Target, a YbjN domain-containing protein from Prevotella: MTNVDLMKEFLSSQGFKYEQDEDNDIFFKYQMRNFIFMGSDNDETFLRLVMPGVFDVTEDNRAGVLEATNAVSVSMKVVKATIVNDNVWLSAELLIDSTPVFDDIIPRVLDILLAAQQEFYKQIN

Starting binder, a nanobody (VHH): QVQLQESGGGLVQPGGSLRLSCAASGSRISSPFMGWYRQPPGKQREWVATILSPEIIDYADSVKGRFAISRDNAKNTVYLQMNDLKPEDTAVYYCNAFNKYGVSWGQGTQVTVSS

Modelled complex:
């Protein structure tokens, strides 16, 4: 089974609805936040789960945003906090083996990303 | 890149209704998160609603039960039906779209609720 197949099985087993696009990215909501599982990476040795566009970046706030993203990336395991097209993205990128247990991995990654979003907001406020 | 254009704003009395539209055009618009935000006078922009599909919708607590988000994929348009409008709903309303390439914003449409 592919990582996309395993992700769909996980979401269905938890009762979460999702949308899949033609590039095999999986879009879903968890605790009122937007998530994308990046199936379009086409790399079964990694999984990548992202929270897109968590904060708008402007000329006036860019320096503060860069400091906040750096602080999150320094203090949180697994998470990258980056600016993508004038918005902050939070991503979790994991190297996985050939038999990953999504029922264990995905809930932990979701919680880490939610915690990183809260930490980002502390740093920017 | 997705381009967004809002319409349907205007002046309305308390208790009234308005329907906002946001037309999406450009490339890579299938299956993105779409949503509405608003910026009240002198305040920061705040989230209102998000839609991914008819079964995957969220609302801010301040608008639940009064506002309804929907989309028409054939027209690449998202709507915000605003009922029982209150003076505190006065704001510029922006739609946005999230996809794996970024976030796009519309230009905004003014909604004014006053006697």
């Amino acid at each position: 089974m592919t990582n996309v197949d395993l992700m769909k099985e996980f979401l269905s087993s938890q009762g979460f609805k999702y949308e899949q696009d033609e590039d095999n990215d999986i879009f879903f909501k968890y605790q009122m936040r937007n998530f994308i599982f990046m199936g379009s990476d086409n790399d079964e040795t990694f999984l990548r789960l992202v929270m897109p566009g968590v904060f708008d970046v402007t000329e006036d706030n860019r320096a503060g945003v860069l400091e906040a993203t750096n602080a999150v990336s320094v203090s949180m395991k697994v998470v990258k906090a980056t600016i993508v097209n004038d918005n902050v993205w939070l991503s979790a990128e994991l190297l996985i083996d050939s038999t990953p247990v999504f029922d264990d991995i995905i809930p932990r990654v979701l919680d880490i990303l939610l915690a990183a979003q809260q930490e980002f907001y502390k740093q920017i406020n | 890149q997705v381009q967004l254009q809002e319409s349907g704003g205007g002046l309305v009395q308390p208790g009234g209704s308005l329907r906002l539209s946001c037309a999406a055009s450009g490339s890579r618009i299938s299956s993105p998160f779409m949503g509405w935000y608003r910026q009240p006078p002198g305040k920061q922009r705040e989230w209102v609603a998000t839609i991914l599909s008819p079964e995957i919708i969220d609302y801010a607590d301040s608008v639940k039960g009064r506002f309804a988000i929907s989309r028409d994929n054939a027209k690449n348009t998202v709507y915000l039906q605003m009922n029982d409008l209150k003076p505190e709903d006065t704001a510029v309303y922006y739609c946005n779209a999230f996809n794996k390439y970024g976030v796009s914003w519309g230009q905004g449409t003014q909604v004014t609720v006053s006697s």

The site is a surface of strands and loops, where the target's hydrophobic Phe27, Phe28 and Phe35 are joined by basic Lys17 and Lys29 and acidic Glu19, Asp21, Asp23, Asp25 and Asp56. Nanobody numbering is sequential rather than by an antibody scheme.

All structures and rankings here come from computation, not measurement. Each mutant is built on and compared with the template, the best design so far.

## Mutant 1

Q: What does Phe33→Leu + Leu52→Ser do to the starting nanobody?

A: It ranks far worse. In the template, Phe33 of CDR1 rests against target Phe27, Phe28, Asn34 and Phe35, while Leu52 of CDR2 meets target Glu19 and Phe27. The mutant cannot be placed reliably, so its contacts are unknown. Shrinking both side chains may leave too little hydrophobic cover for target Phe27.

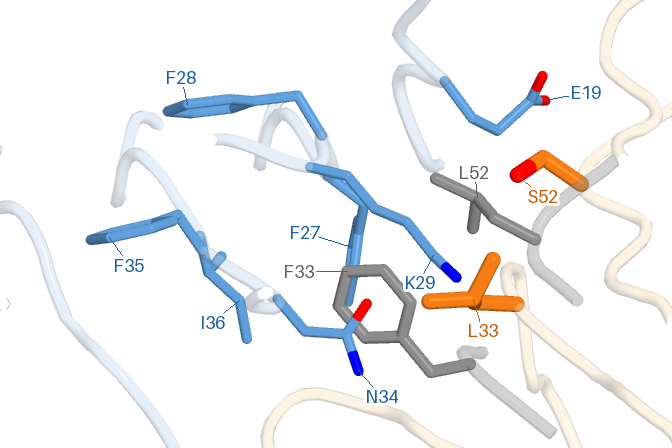
Phe33→Leu + Leu52→Ser, with old side chains in gray, new ones in orange, and target residues, including Glu19, Phe27 and Phe35, in blue. The close-ups each come from a single predicted structure, whose polar contacts are dashed; the description keeps to bonds found in a majority of the models.

## Mutant 2

Q: How does Ser53→Ile + Asn99→Ala fare?

A: The predicted effect is negative. In CDR2, Ile53 still touches target Glu19 but lacks the hydroxyl that hydrogen-bonds to it. In CDR3, Asn99 grazes target Ile36 and Trp89, and alanine only the latter. The lost polar groups may matter, though neither edit is tested alone.

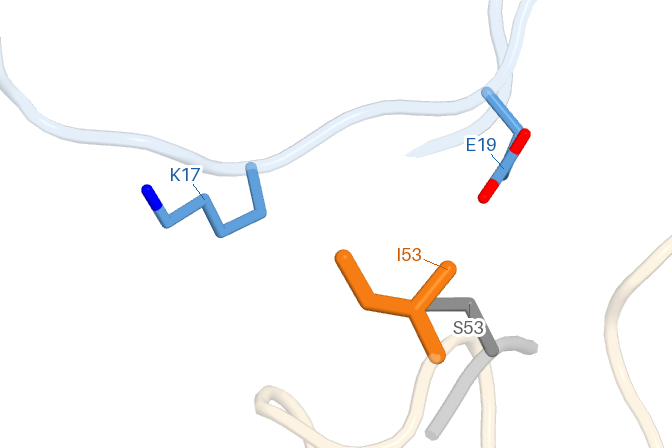
Ser53→Ile beside target Lys17 and Glu19.

## Mutant 3

Q: What happens with Leu52→Val in CDR2?

A: This mutant ranks worse. Valine keeps the contact with target Glu19 but no longer reaches Phe27. Binder Ile56 also loses target Lys29, and binder Trp105 loses target Asp56. Leucine's extra length probably helps it cover the aromatic ring.

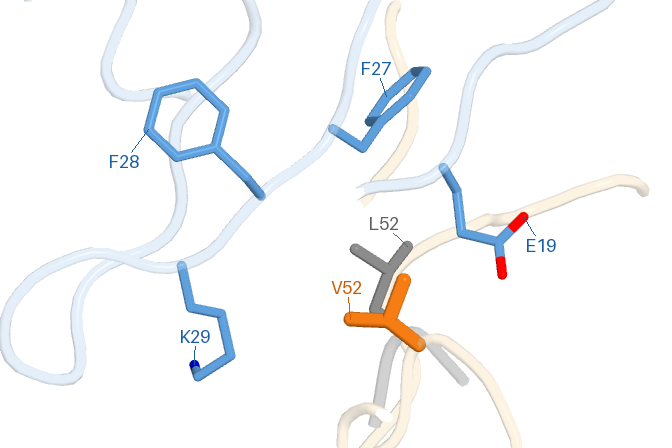
Leu52→Val with target Glu19, Phe27, Phe28 and Lys29.

## Mutant 4

Q: Where does Ser31→Ala + Ile56→Val rank?

A: It ranks better and becomes the template. Neither residue at CDR1 position 31 has a lasting target contact. In CDR2, Val56 stays against target Lys17 and Lys29 but gives up Tyr18. Binder Ser53 also loses its contact and hydrogen bond with target Glu19, so that bond appears dispensable. These contacts do not explain the gain.

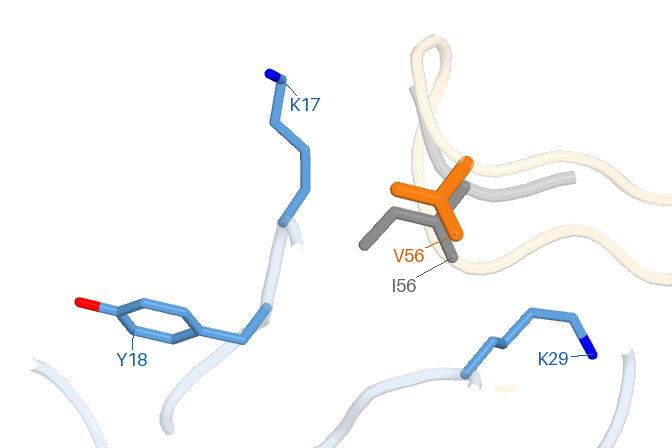
Ile56→Val near target Lys17, Tyr18 and Lys29.

## Mutant 5

Q: What follows from Leu52→Glu + Asp58→Gly, both in CDR2?

A: The predicted effect is strongly negative, and no dependable model of the complex emerges. The template's Leu52 lies against target Glu19, Phe27 and Phe28, while its Asp58 touches target Met32 and forms a salt bridge with Lys29. Glutamate would bring negative charge to an acidic and aromatic spot, and glycine would erase the bridge. Either could be costly.

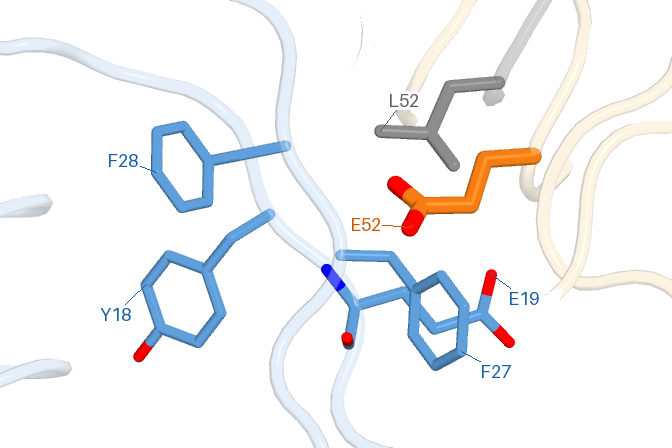
Leu52→Glu among target Tyr18, Glu19, Phe27 and Phe28.

## Mutant 6

Q: How does Phe98→Ala in CDR3 compare?

A: The predicted effect is positive, and the edit is carried forward. Phe98 leans on target Pro52, whereas alanine has no stable partner. Meanwhile, binder Phe33 gains target Ile36. Removing the bulky ring may let the nanobody settle more snugly onto the strands.

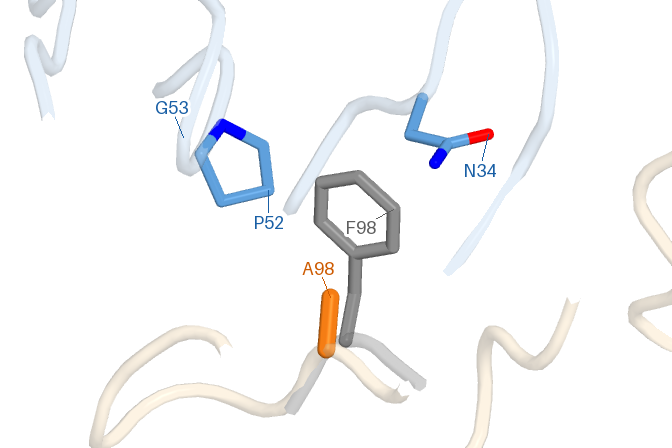
Phe98→Ala with target Asn34, Pro52 and Gly53.

## Mutant 7

Q: What is the effect of Val56→Trp in CDR2?

A: The mutant ranks far worse. Valine sits against target Lys17 and Lys29, but with tryptophan the nanobody's placement becomes uncertain. Since both isoleucine and valine fit here, the indole ring is plausibly too large.

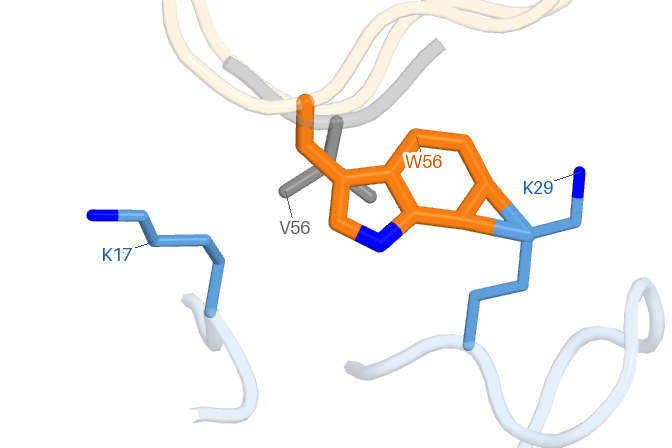
Val56→Trp beside target Lys17 and Lys29.

## Mutant 8

Q: What comes of Pro32→Arg + Val103→Ser?

A: The pair ranks worse. In CDR1, arginine retains proline's contact with target Phe27. In CDR3, valine's packing against target Asn87 gives way to a backbone hydrogen bond, and binder Lys100 gains target Met38. The new bond may not repay the lost packing, but the arginine could also be responsible.

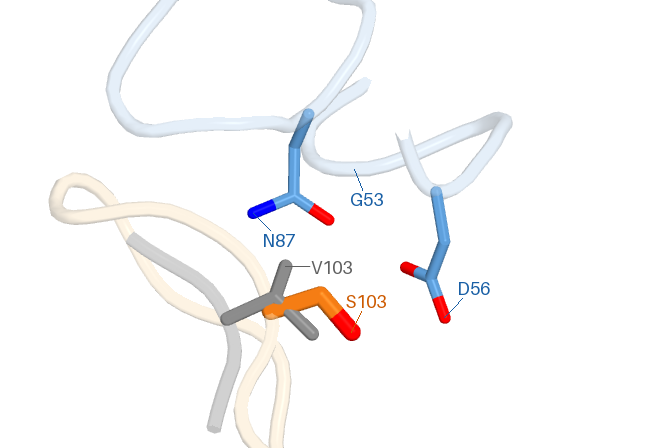
Val103→Ser near target Gly53, Asp56 and Asn87.

## Mutant 9

Q: How does the design respond to Glu55→Asp in CDR2?

A: Its rank is essentially unchanged, and the template keeps Glu55. Both acids touch target Lys17, and aspartate adds a salt bridge to it. Surface charge pairs compete with water, which may be why this one brings no clear benefit.

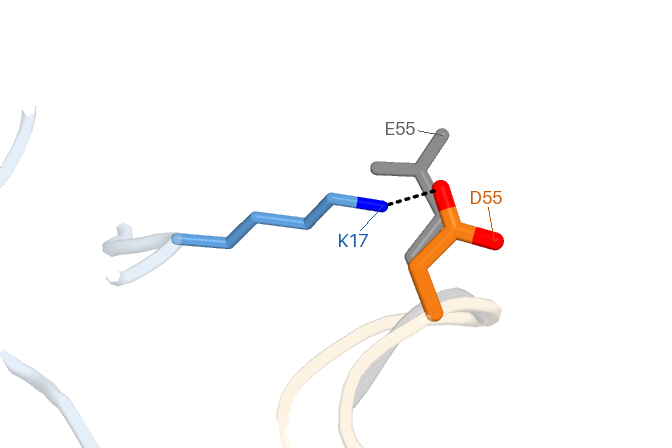
Glu55→Asp next to target Lys17.

## Mutant 10

Q: What does Ser53→His + Val103→Ser do?

A: It has a large negative predicted effect. His53, like the serine it replaces, only brushes target Glu19. Ser103 exchanges valine's packing against target Asn87 for glancing contacts with Gly53, Asp56 and Asn87. Both mutants carrying Ser103 fall behind, which suggests a preference for valine, although each includes another edit.

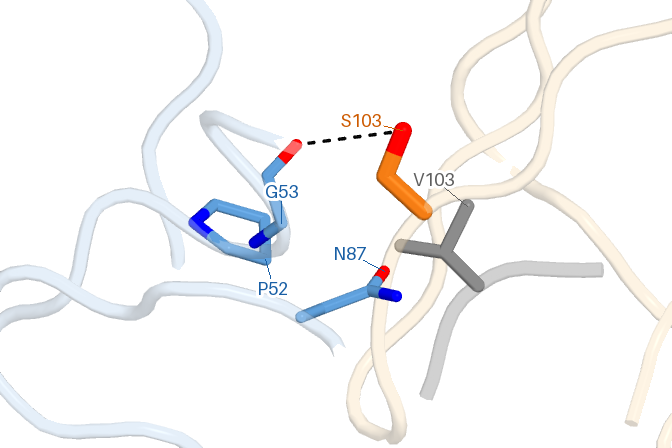
Val103→Ser with target Pro52, Gly53 and Asn87.

## Mutant 11

Q: Where does Phe33→Leu + Asp58→Glu stand?

A: It ranks far worse than the template. Leu33 holds target Phe27 and Asn34 but loses Phe28, Phe35 and Ile36. Glu58 preserves the contact with target Met32 and the bridge to Lys29. Elsewhere, binder Ala98 and Val103 pick up target Pro52, while binder Glu55 leaves target Lys17 and binder Lys100 loses its bridge to target Asp21. The missing aromatic ring is the likelier cause, though it is not isolated.

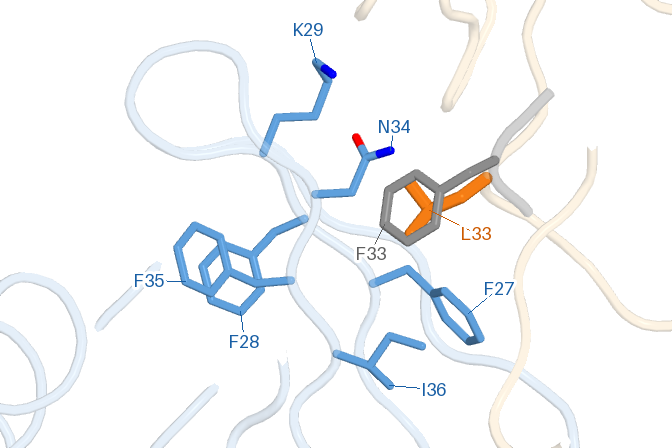
Phe33→Leu facing target Phe27, Phe28, Asn34, Phe35 and Ile36.

## Mutant 12

Q: What about Phe33→Tyr + Asn99→Phe?

A: Here the predicted effect is negative. Tyr33 hydrogen-bonds to the backbone of target Phe28 and Phe35, but gives up packing against Phe35 and Ile36. Phe99 skims target Trp89 and loses asparagine's faint contact with Ile36. Binder Ser53 and Lys100 gain packing with target Glu19 and Asp25, respectively. Accommodating the hydroxyl may cost more than its bonds return, though Phe99 could contribute.

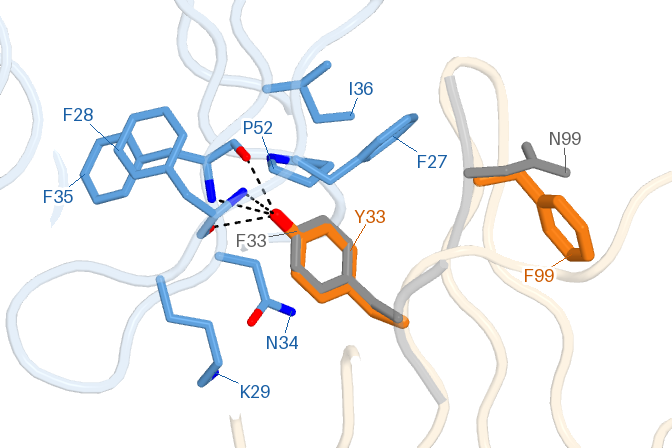
Phe33→Tyr + Asn99→Phe with target residues including Phe28, Phe35 and Ile36.

## Mutant 13

Q: How does Thr50→Leu + Leu52→Ile in CDR2 turn out?

A: It ranks far worse, with no trustworthy binding arrangement. In the template, Thr50 touches target Lys29, and Leu52 meets target Glu19, Phe27 and Phe28. Added bulk at 50 might crowd the lysine, or isoleucine's branching near the backbone might spoil the fit at 52.

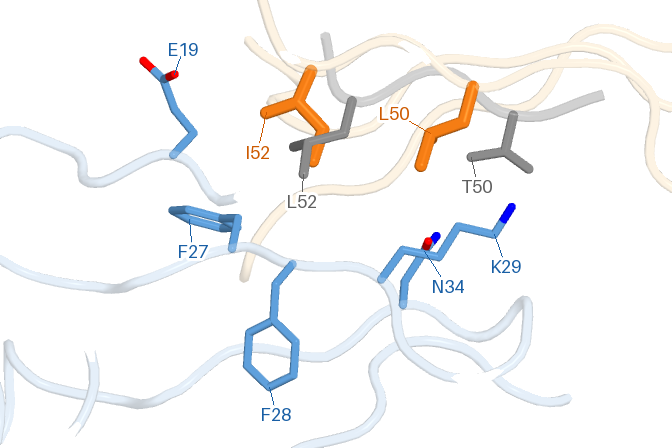
Thr50→Leu + Leu52→Ile near target Glu19, Phe27, Phe28 and Lys29.

## Mutant 14

Q: What results from Phe33→Met + Tyr101→Ile?

A: A strongly negative effect is predicted, and the complex is too uncertain to show new contacts. Flexible methionine may be a poor substitute for the flat ring lying across the target's strands. Tyr101 in CDR3 makes a backbone hydrogen bond to target Asn85, which a new side chain could disturb by reshaping the loop.

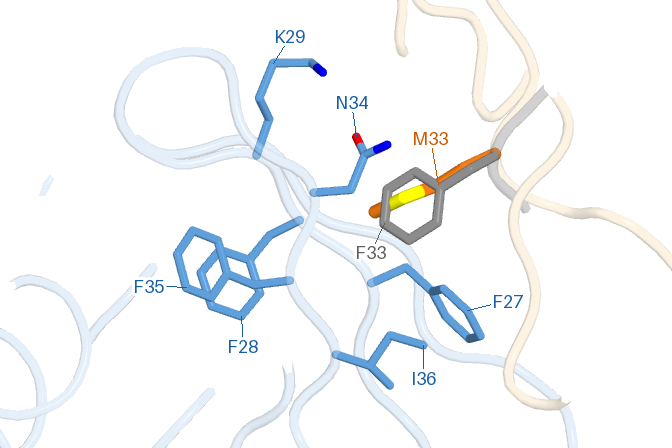
Phe33→Met opposite target Phe27, Phe28, Asn34, Phe35 and Ile36.

## Mutant 15

Q: How does Phe33→Ile + Gly102→Leu rank?

A: Far worse, and the nanobody finds no convincing position. Isoleucine probably cannot match Phe33's broad contact with target Phe27, Phe28, Asn34, Phe35 and Ile36. Gly102 in CDR3 lies just within reach of target Trp89, so leucine there might clash or restrict the loop.

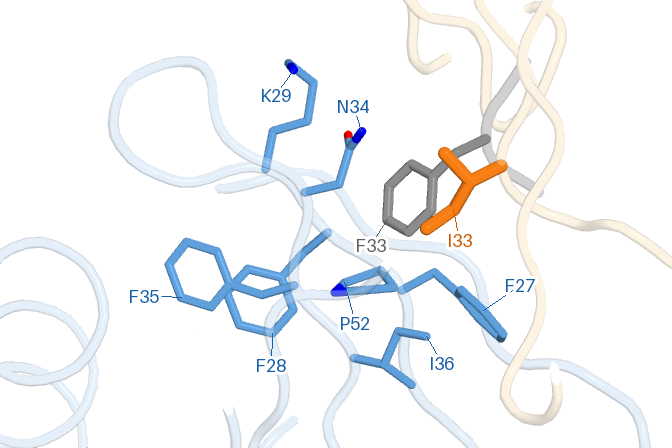
Phe33→Ile with target residues including Phe27, Phe28, Phe35 and Ile36.

## Mutant 16

Q: What is the outcome of Pro32→Met + Ala98→Thr?

A: The mutant ranks better, and both edits are kept. Binder Met32 gives up proline's contact with target Phe27, but neighbouring Ala31 now meets target Asp21 and Phe27. Thr98 reaches target Pro52, and binder Ser53 regains target Glu19. Removing proline may let CDR1 shift, while threonine may fill space without phenylalanine's bulk. The two contributions cannot be separated.

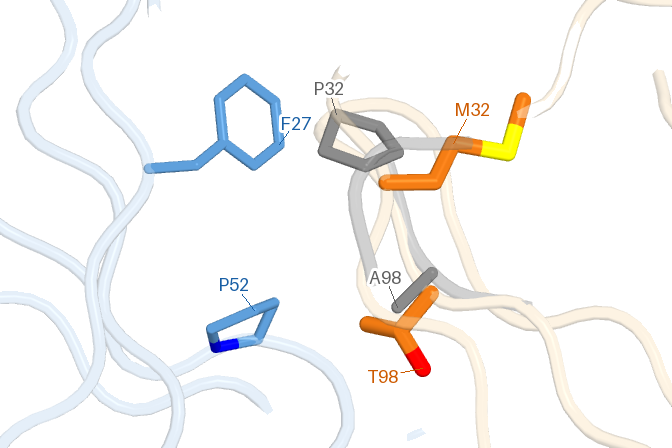
Pro32→Met + Ala98→Thr with target Phe27 and Pro52.

## The final design

Mutant 16 is the best design overall and ranks far better than the start. Its net edits are Ser31→Ala + Pro32→Met + Ile56→Val + Phe98→Thr.

Final sequence: QVQLQESGGGLVQPGGSLRLSCAASGSRISAMFMGWYRQPPGKQREWVATILSPEVIDYADSVKGRFAISRDNAKNTVYLQMNDLKPEDTAVYYCNATNKYGVSWGQGTQVTVSS

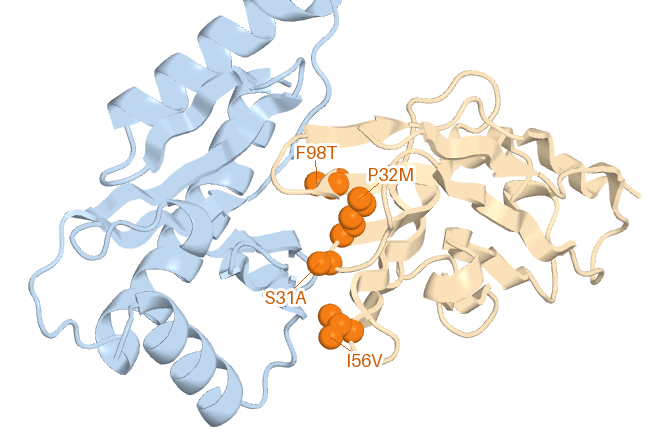
The final complex, with the target in pale blue, the binder in pale orange, and side chains that differ from the start as orange spheres.

## What this target wants

The predictions favor a hydrophobic centre in which binder Phe33 and Leu52 cover target Phe27 and Phe28, with Phe33 extending to target Asn34, Phe35 and Ile36. Every mutant that replaces either ranks lower, although only Leu52→Val is tested alone.

Around this centre, the favored models pair opposite charges: binder Asp58 with target Lys29, binder Lys100 with target Asp21, Asp23 and Asp25, and binder Arg45 with target Asp56. Lys100 and Arg45 are never edited, so their value is inferred from contacts alone. Either acid serves at binder position 55.

Elsewhere in the binder, the predictions favor compact side chains: alanine at 31, threonine at 50, valine at 56 and 103, and threonine or alanine at 98, with much of that evidence coming from paired edits. They argue against large rings at 56 and 98, shortening Leu52, and trading hydrophobic packing for polar groups at 33, 52 or 103.